Sequence changes in a minibinder directed at a Flavobacteriales nucleotidyl transferase domain protein

The target was a polymerase nucleotidyl transferase domain-containing protein from Flavobacteriales, and the sequence used may represent only one of its domains.

Target sequence: MLKFNNLGHLVPNKPISSDIIELEKYFVIEYSSIERSKIFEQYLRYSSDLKKICGDIEIKQWINGSFISRSQPRPNDIDLVSFIDKDIIQTLGEELKPFTYPSCKNVYHGVDAYLTESNDSIADYNMAYWHHQFDTTKRNLRNGKKLPKGFLEIIY

The binder was a 67-residue miniprotein with two helices facing the target.

Starting design: QTQDEKDDIEQERFKARLKALLDRIKELKENMDDPENVDKLKKALDELKKVMQEYDDFLVKRAARQQ

Modelled complex:
């Protein structure tokens, strides 16, 4: 069961194990808008296509941004990073261009996605980098503060 | 001063340590021609692993207090 603070942000302030069913329940069904439904459909298409091109392997995906908050009913996008085997990234090369920023936003409308290596010699660096990016809000321009928040981890 | 304010300060300190390490690792990766930087990179990655574990321990304790 996903939990939110009084500002509509996920808690606890770390990666939260979830799945696509919970993602839809809390951010499309229970917190509805046309924008959210359209983004979620593109997210499903993105995630399915990525899994196919990678050879139907298990993929770890971290999801962030206003889509996974209850503070913005009409988000512009869903933010995510997918952790992909280094050898697969090297083999596919330019075939992965539609699955990462900037191209992904045009191919999968509203999907603001990145790919990162899951098992390179610096795998701990990649996880630490994205954890650091995702575990606070953007800096509030009025007071300069970044607020702690959780984000979703989906393995599919 | 509340526990939540103390936790915010401690978390900012962790995130600043992590950012400095992440920035340093990026610079070392870009300058691997110097063999001294290969050794420094390994040490920095080891430190990152330790700091990330400390940070995760902090986040678990903070989450428990928010229940």
């Amino acid at each position: 069961m996903l939990k939110f603070n009084n500002l509509g942000h996920l808690v606890p302030n770390k990666p939260i194990s979830s799945d696509i069913i919970e993602l839809e329940k809390y951010f499309v069904i229970e917190y509805s808008s046309i924008e959210r439904s359209k983004i979620f459909e593109q997210y499903l298409r993105y995630s399915s296509d990525l899994k196919k091109i990678c050879g139907d392997i298990e993929i770890k995906q971290w999801i962030n941004g206003s889509f996974i908050s209850r503070s913005q009913p009409r988000p512009n996008d869903i933010d995510l990073v997918s952790f992909i085997d280094k050898d697969i990234i090297q083999t596919l090369g330019e075939e992965l261009k539609p699955f990462t920023y900037p191209s992904c936003k045009n191919v999968y409308h509203g999907v603001d996605a990145y790919l990162t290596e899951s098992n390179d010699s610096i795998a701990d660096y990649n996880m630490a980098y994205w954890h650091h990016q995702f575990d606070t809000t953007k800096r509030n321009l009025r007071n300069g503060k970044k607020l702690p928040k959780g984000f979703l981890e989906i393995i599919y | 001063q509340t526990q939540d304010e103390k936790d915010d300060i401690e978390q900012e300190r962790f995130k600043a340590r992590l950012k400095a390490l992440l920035d340093r690792i990026k610079e070392l990766k870009e300058n691997m021609d110097d063999p001294e930087n290969v050794d420094k990179l390994k040490k920095a990655l080891d430190e990152l692993k330790k700091v990330m574990q400390e940070y995760d321990d902090f986040l678990v304790k903070r989450a428990a207090r928010q229940q």

The site centred on a target helix bearing Y125, A128, Y129, H131 and H132. It was flanked by loop residues I122, D135 and T136 and by a segment containing P12, N13 and K14. Initially, binder L22 and I25 from the first helix and L48 and M52 from the second lay against the target helix, while binder Q11, K15, Y55 and D56 made polar contacts. All structures, and the effects of each sequence change, were computed rather than measured.

The first step was Y55K, and its predicted consequence for complex formation was a large gain. The tyrosine, in the binder's second helix, had packed against and hydrogen-bonded to target D135. Lysine formed a salt bridge with D135 and a hydrogen bond to target N13, suggesting that a flexible, positive side chain suited this acidic, polar spot. Binder K15 also gained a hydrogen bond to target T136, although binder D56 lost its salt bridge with target K14. Y55K was carried forward.

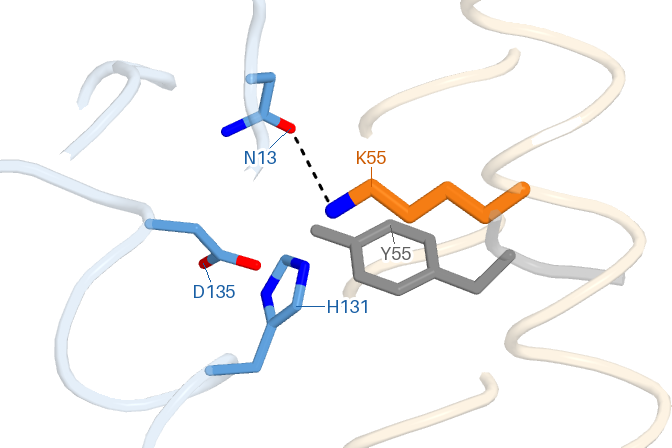
Y55K near target N13, H131 and D135, with the old side chain in gray, the new one in orange and target residues in blue. These views use one predicted model apiece and draw its polar contacts as dashes; a bond that most other predictions lack is treated as absent in the text.

The next step, V60E, made little difference to the predicted association relative to the best design so far. Neither valine nor glutamate at this second-helix position held a steady contact with the target, so the added charge apparently had no partner. The replacement was not kept.

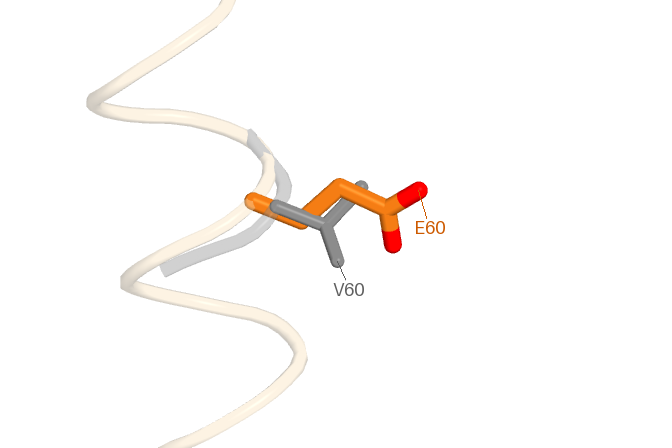
V60E, with no target residue close enough to be drawn.

The sequence containing L59A was predicted to bind much more tightly. The leucine had rested against target N13 and K14, whereas alanine touched only N13. Binder D56 and V60 now packed against K14, and D56 hydrogen-bonded to target H131, although binder K15 lost its bond to target T136 and binder K19 drew away from target H132. Removing bulk may have let the second helix settle more favorably against the target. L59A was retained alongside Y55K.

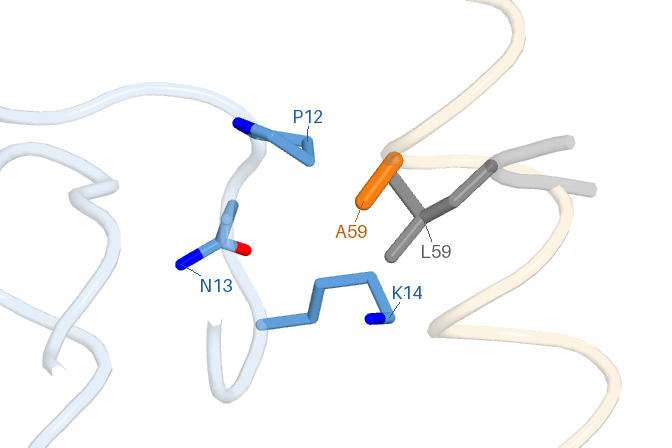
L59A beside target P12, N13 and K14.

With D56W, the predicted affinity fell. The aspartate had contacted target K14 and hydrogen-bonded to target H131. Tryptophan kept both interactions and spread onto target P15 and M127, but binder V60 lost touch with K14 and binder K15 lost a hydrogen bond to target H132. The large ring may have covered more surface at its neighbours' expense. Aspartate was kept.

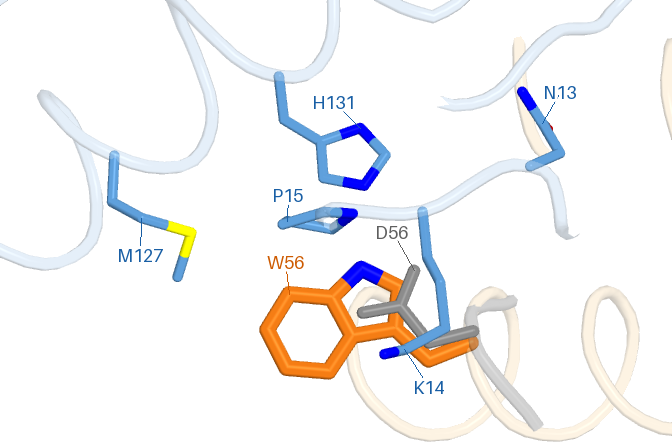
D56W among target N13, K14, P15, M127 and H131.

For L48F, the computed consequence was a large loss. The leucine, in the second helix, had fitted against target Y125 and A128, and the variant could not be placed on the target with confidence. One inference was that this site required leucine's shape as well as its nonpolar character, and leucine stayed.

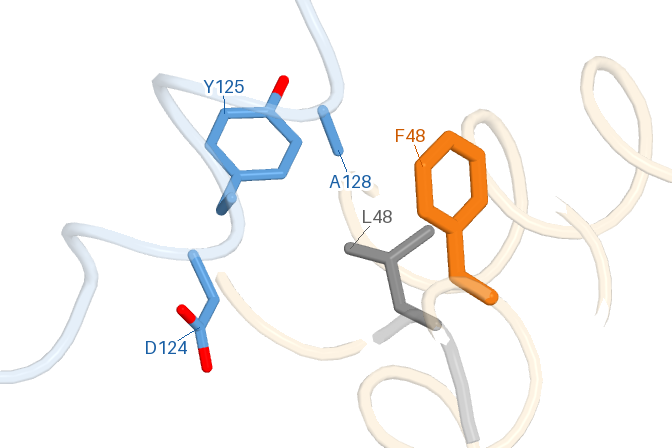
L48F near target D124, Y125 and A128.

Compared with the best design so far, D56Q greatly weakened the predicted association. Glutamine only grazed target K14, P15 and H131, giving up the packing and hydrogen bond that aspartate had provided. It also removed a negative charge near K14. These differences may have contributed, though they did not clearly account for so large a drop. The replacement was discarded.

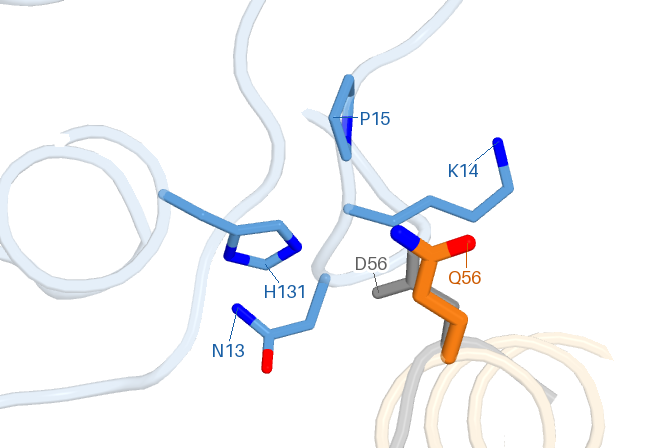
D56Q near target N13, K14, P15 and H131.

The sequence containing R62F was expected to bind with about the same tightness. Arginine, late in the second helix, had only brushed target P148, and phenylalanine packed against it. Meanwhile binder K55 lost its hydrogen bond to target N13, and binder V60 lost contact with target K14. The gains and losses may have cancelled, and R62F was not adopted.

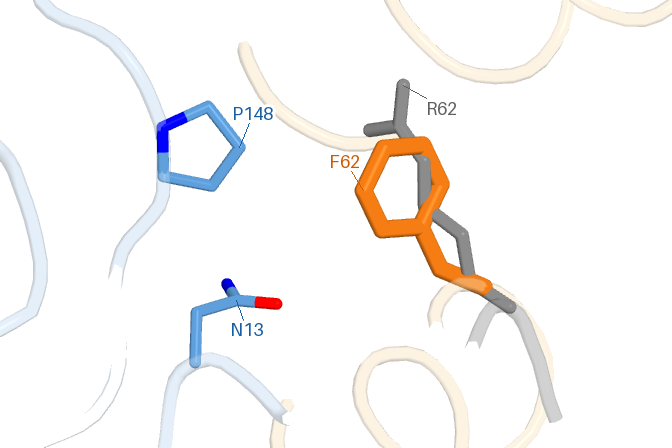
R62F beside target N13 and P148.

With K19R/A59P, the predicted affinity dropped sharply, and no reliable binding arrangement emerged. Binder K19, in the first helix, had made only marginal contact with target H132, while binder A59 had sat against target N13. Proline lacks the backbone hydrogen-bond donor that a helix uses, making A59P the likelier cause, but the two replacements were not tested separately. Neither was kept.

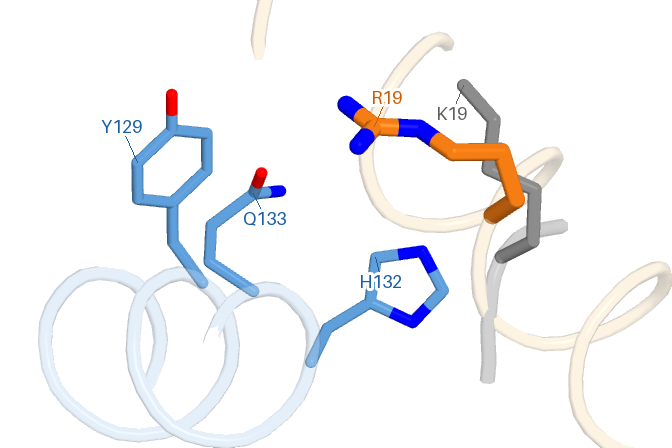
K19R near target Y129, H132 and Q133.

The modelled consequence of L45Y for complex formation was a loss. Leucine, in the second helix, had packed against target Y125, whereas tyrosine lay against target S121. Binder K29 also lost contact with target I122. Trading a nonpolar contact with an aromatic ring for one with a small polar residue was a plausible cost, and leucine was retained.

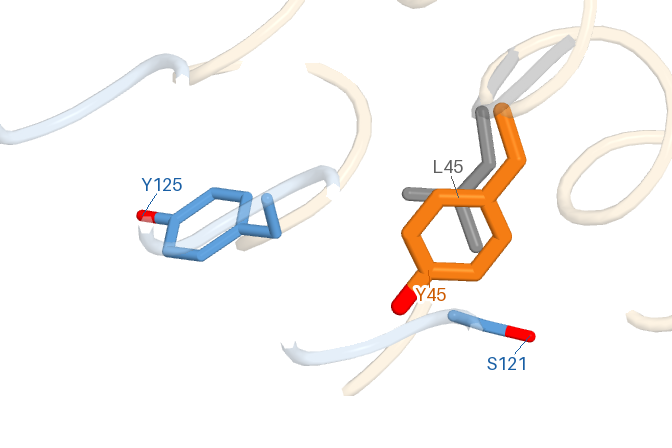
L45Y beside target S121 and Y125.

Relative to the best design so far, K26R left the predicted association essentially unaltered. Both side chains at this first-helix position were long and positive, and both only skimmed target Y125. With nothing evident gained, lysine remained.

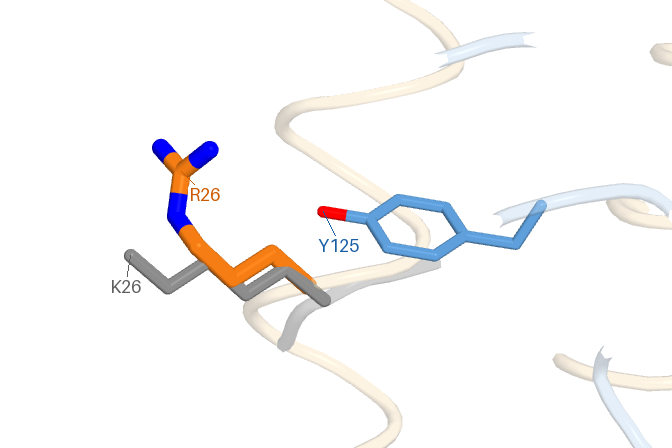
K26R beside target Y125.

The sequence containing K15R/D56Q was predicted to bind about as tightly as the best design so far. In the first helix, arginine reproduced the lysine's hydrogen bonds to target H132, its packing against H132 and T136, and its salt bridge with target D135, while approaching the like charge of target K146. Glutamine packed against target K14 without bonding to H131, and binder K49 reached target D124. Because D56Q alone had fared much worse, K15R appeared to offset it, for reasons the contacts did not make clear. The pair was not carried forward.

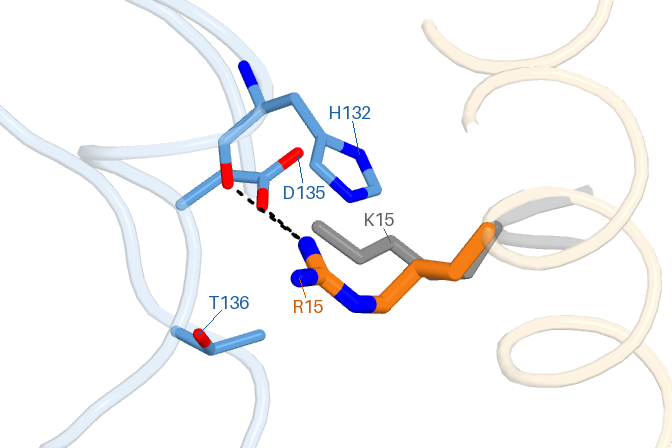
K15R with target H132, D135 and T136.

With L48E/V60N, the computed affinity fell steeply, and the complex could not be modelled with confidence. Binder L48 had covered target Y125 and A128, and binder V60 had touched target K14. A carboxylate on that nonpolar patch, close to target D124, was probably unfavorable, although a contribution from V60N could not be excluded. Both replacements were dropped.

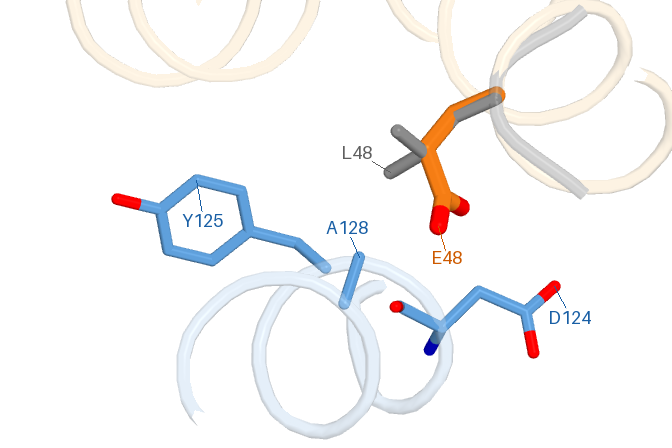
L48E near target D124, Y125 and A128.

For M52H, the predicted effect on complex formation was a loss. Histidine at this second-helix position packed against target A128 and H131, just as methionine had, so the contacts did not explain the result. A rigid, polar ring may have fitted this surface less well than a flexible, nonpolar chain. Methionine was kept.

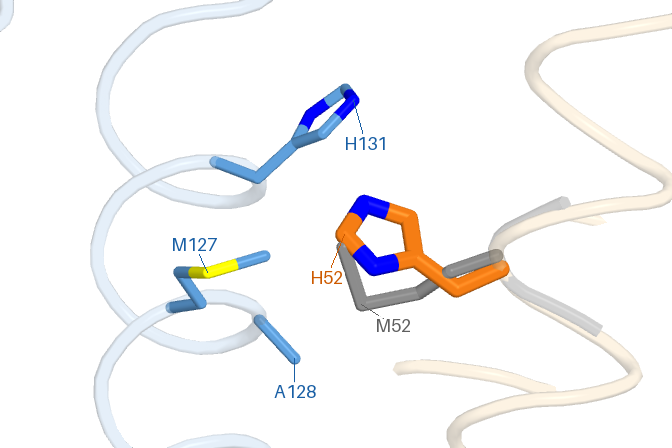
M52H against target M127, A128 and H131.

Against the best design so far, L48R/D56N strongly weakened the predicted association and left no trustworthy model of the complex. The pair put a long, charged side chain where leucine had met target Y125 and A128, and neutralized the aspartate beside target K14 and H131. Other replacements at each position had been costly on their own, so either could have been responsible. Neither was adopted.

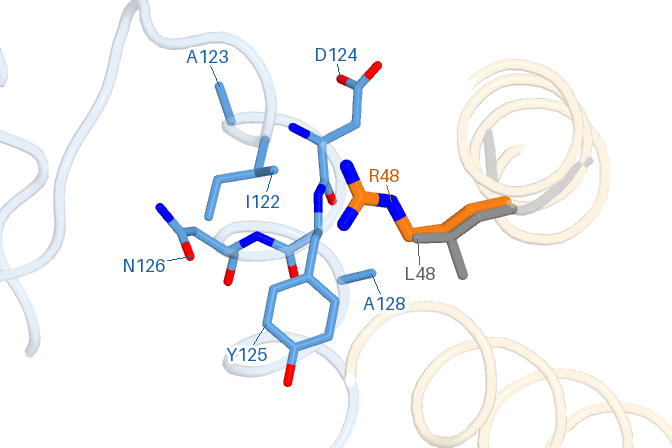
L48R, with the variant laid onto the earlier design's pose, near target D124, Y125 and A128.

The sequence containing L45M/A63Y showed essentially unchanged predicted binding. Methionine preserved the leucine's contact with target Y125 and added target I122, which binder K29 no longer touched. Near the end of the second helix, tyrosine extended the alanine's contact with target P12 to target K3 and V11. The broader packing brought no net benefit, and the pair was set aside.

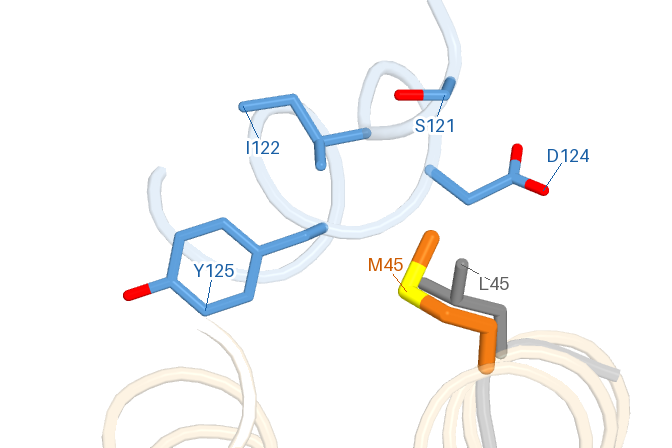
L45M among target S121, I122, D124 and Y125.

With K55P, the expected affinity fell markedly. Proline made no lasting target contact, forfeiting the lysine's salt bridge with target D135 and hydrogen bond to target N13. Binder D56 left target K14 and H131 and came close to the like charge of D135, and binder V60 also left K14. Helix distortion probably compounded the loss of the positive charge, and a new salt bridge between binder D8 and target K145 did not compensate. Lysine was retained.

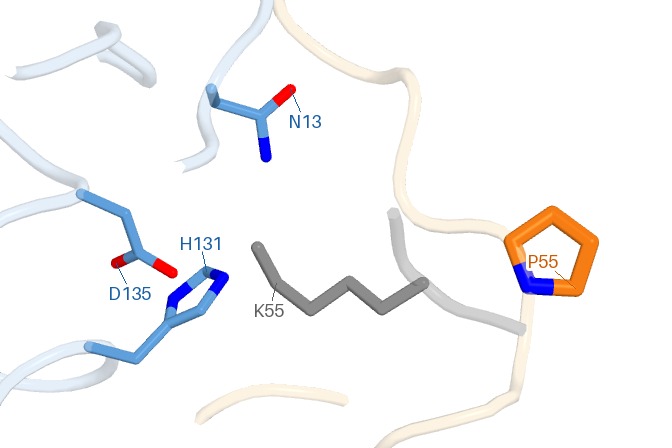
K55P near target N13, H131 and D135.

The predicted consequence of L18M/V60E for complex formation was a gain. In the first helix, methionine lightly touched target A128 and H132, where leucine had only grazed H132. Glutamate kept the valine's packing against target K14 and added a salt bridge to it. Binder M52 also reached target M127, and binder K15 exchanged one hydrogen bond to target H132 for one to T136. V60E had been neutral earlier, before L59A brought position 60 into contact with K14. The salt bridge was therefore a plausible source of the gain, but it could not be separated from the effect of L18M. Both replacements were carried forward.

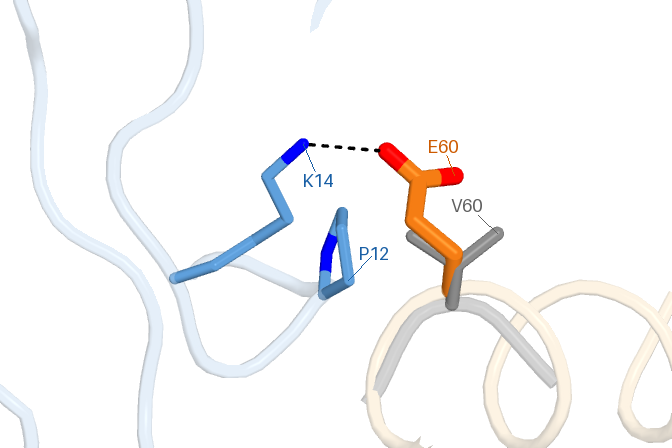
V60E beside target P12 and K14.

Relative to the best design so far, K42D greatly weakened the predicted association. The lysine, in the second helix, had made no steady target contact. Aspartate formed a salt bridge with target K146, but with the binder in a different pose, so this was not an addition to the established interface. The earlier contacts did not explain the shift, and K42D was discarded.

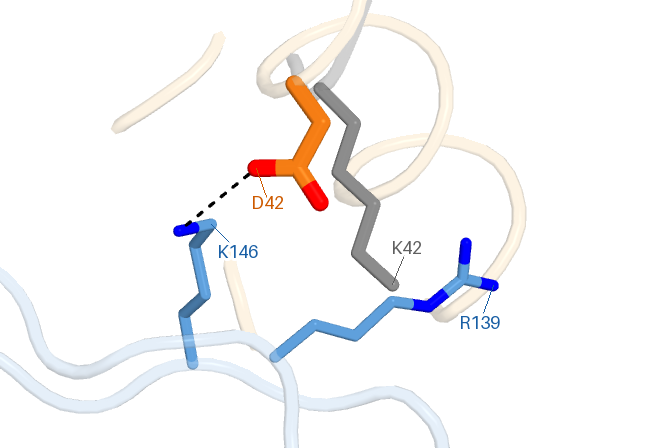
K42D, with the old binder laid onto the new pose, near target R139 and K146.

The best design overall was L18M/Y55K/L59A/V60E. It was predicted to bind far better than the starting design, with a confidently modelled interface.

Final design: QTQDEKDDIEQERFKARMKALLDRIKELKENMDDPENVDKLKKALDELKKVMQEKDDFAEKRAARQQ

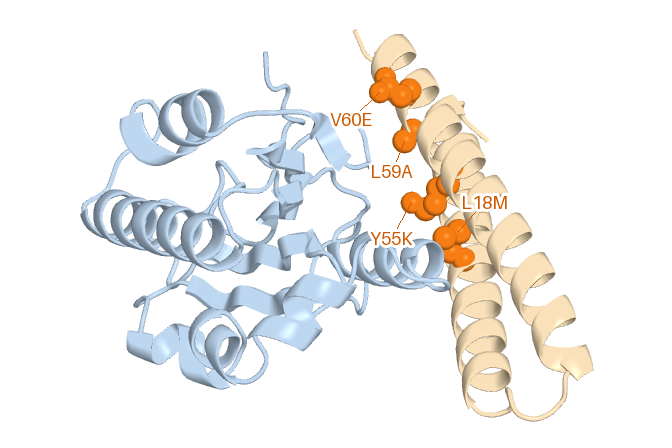
The whole final complex, with the target in pale blue, the binder in pale orange and side chains that differ from the start as orange spheres.

Taken together, the predictions favored a nonpolar core against the target helix. This meant leucine at binder position 48 over target A128, methionine at 52 against target M127, A128 and H131, and leucine or possibly methionine at 45 against target Y125. Binder L22 and I25 completed this core, and binder Q11, K29 and Q67 reached target N13, I122 and K3, respectively, but none of these was varied.

Around the core, the predictions favored complementary charges: positive side chains at binder positions 15 and 55 for target D135, aspartate at 56 beside target K14 and H131, and glutamate at 60, accompanied by M18, for K14. A small alanine at 59 appeared to let this region fit against the target. The predictions argued against rings at binder positions 45, 48, 52 and 56, charge at 48, proline within the second helix, and aspartate at 42. Larger aromatic side chains at the peripheral positions 62 and 63 added contact without an evident gain in predicted affinity.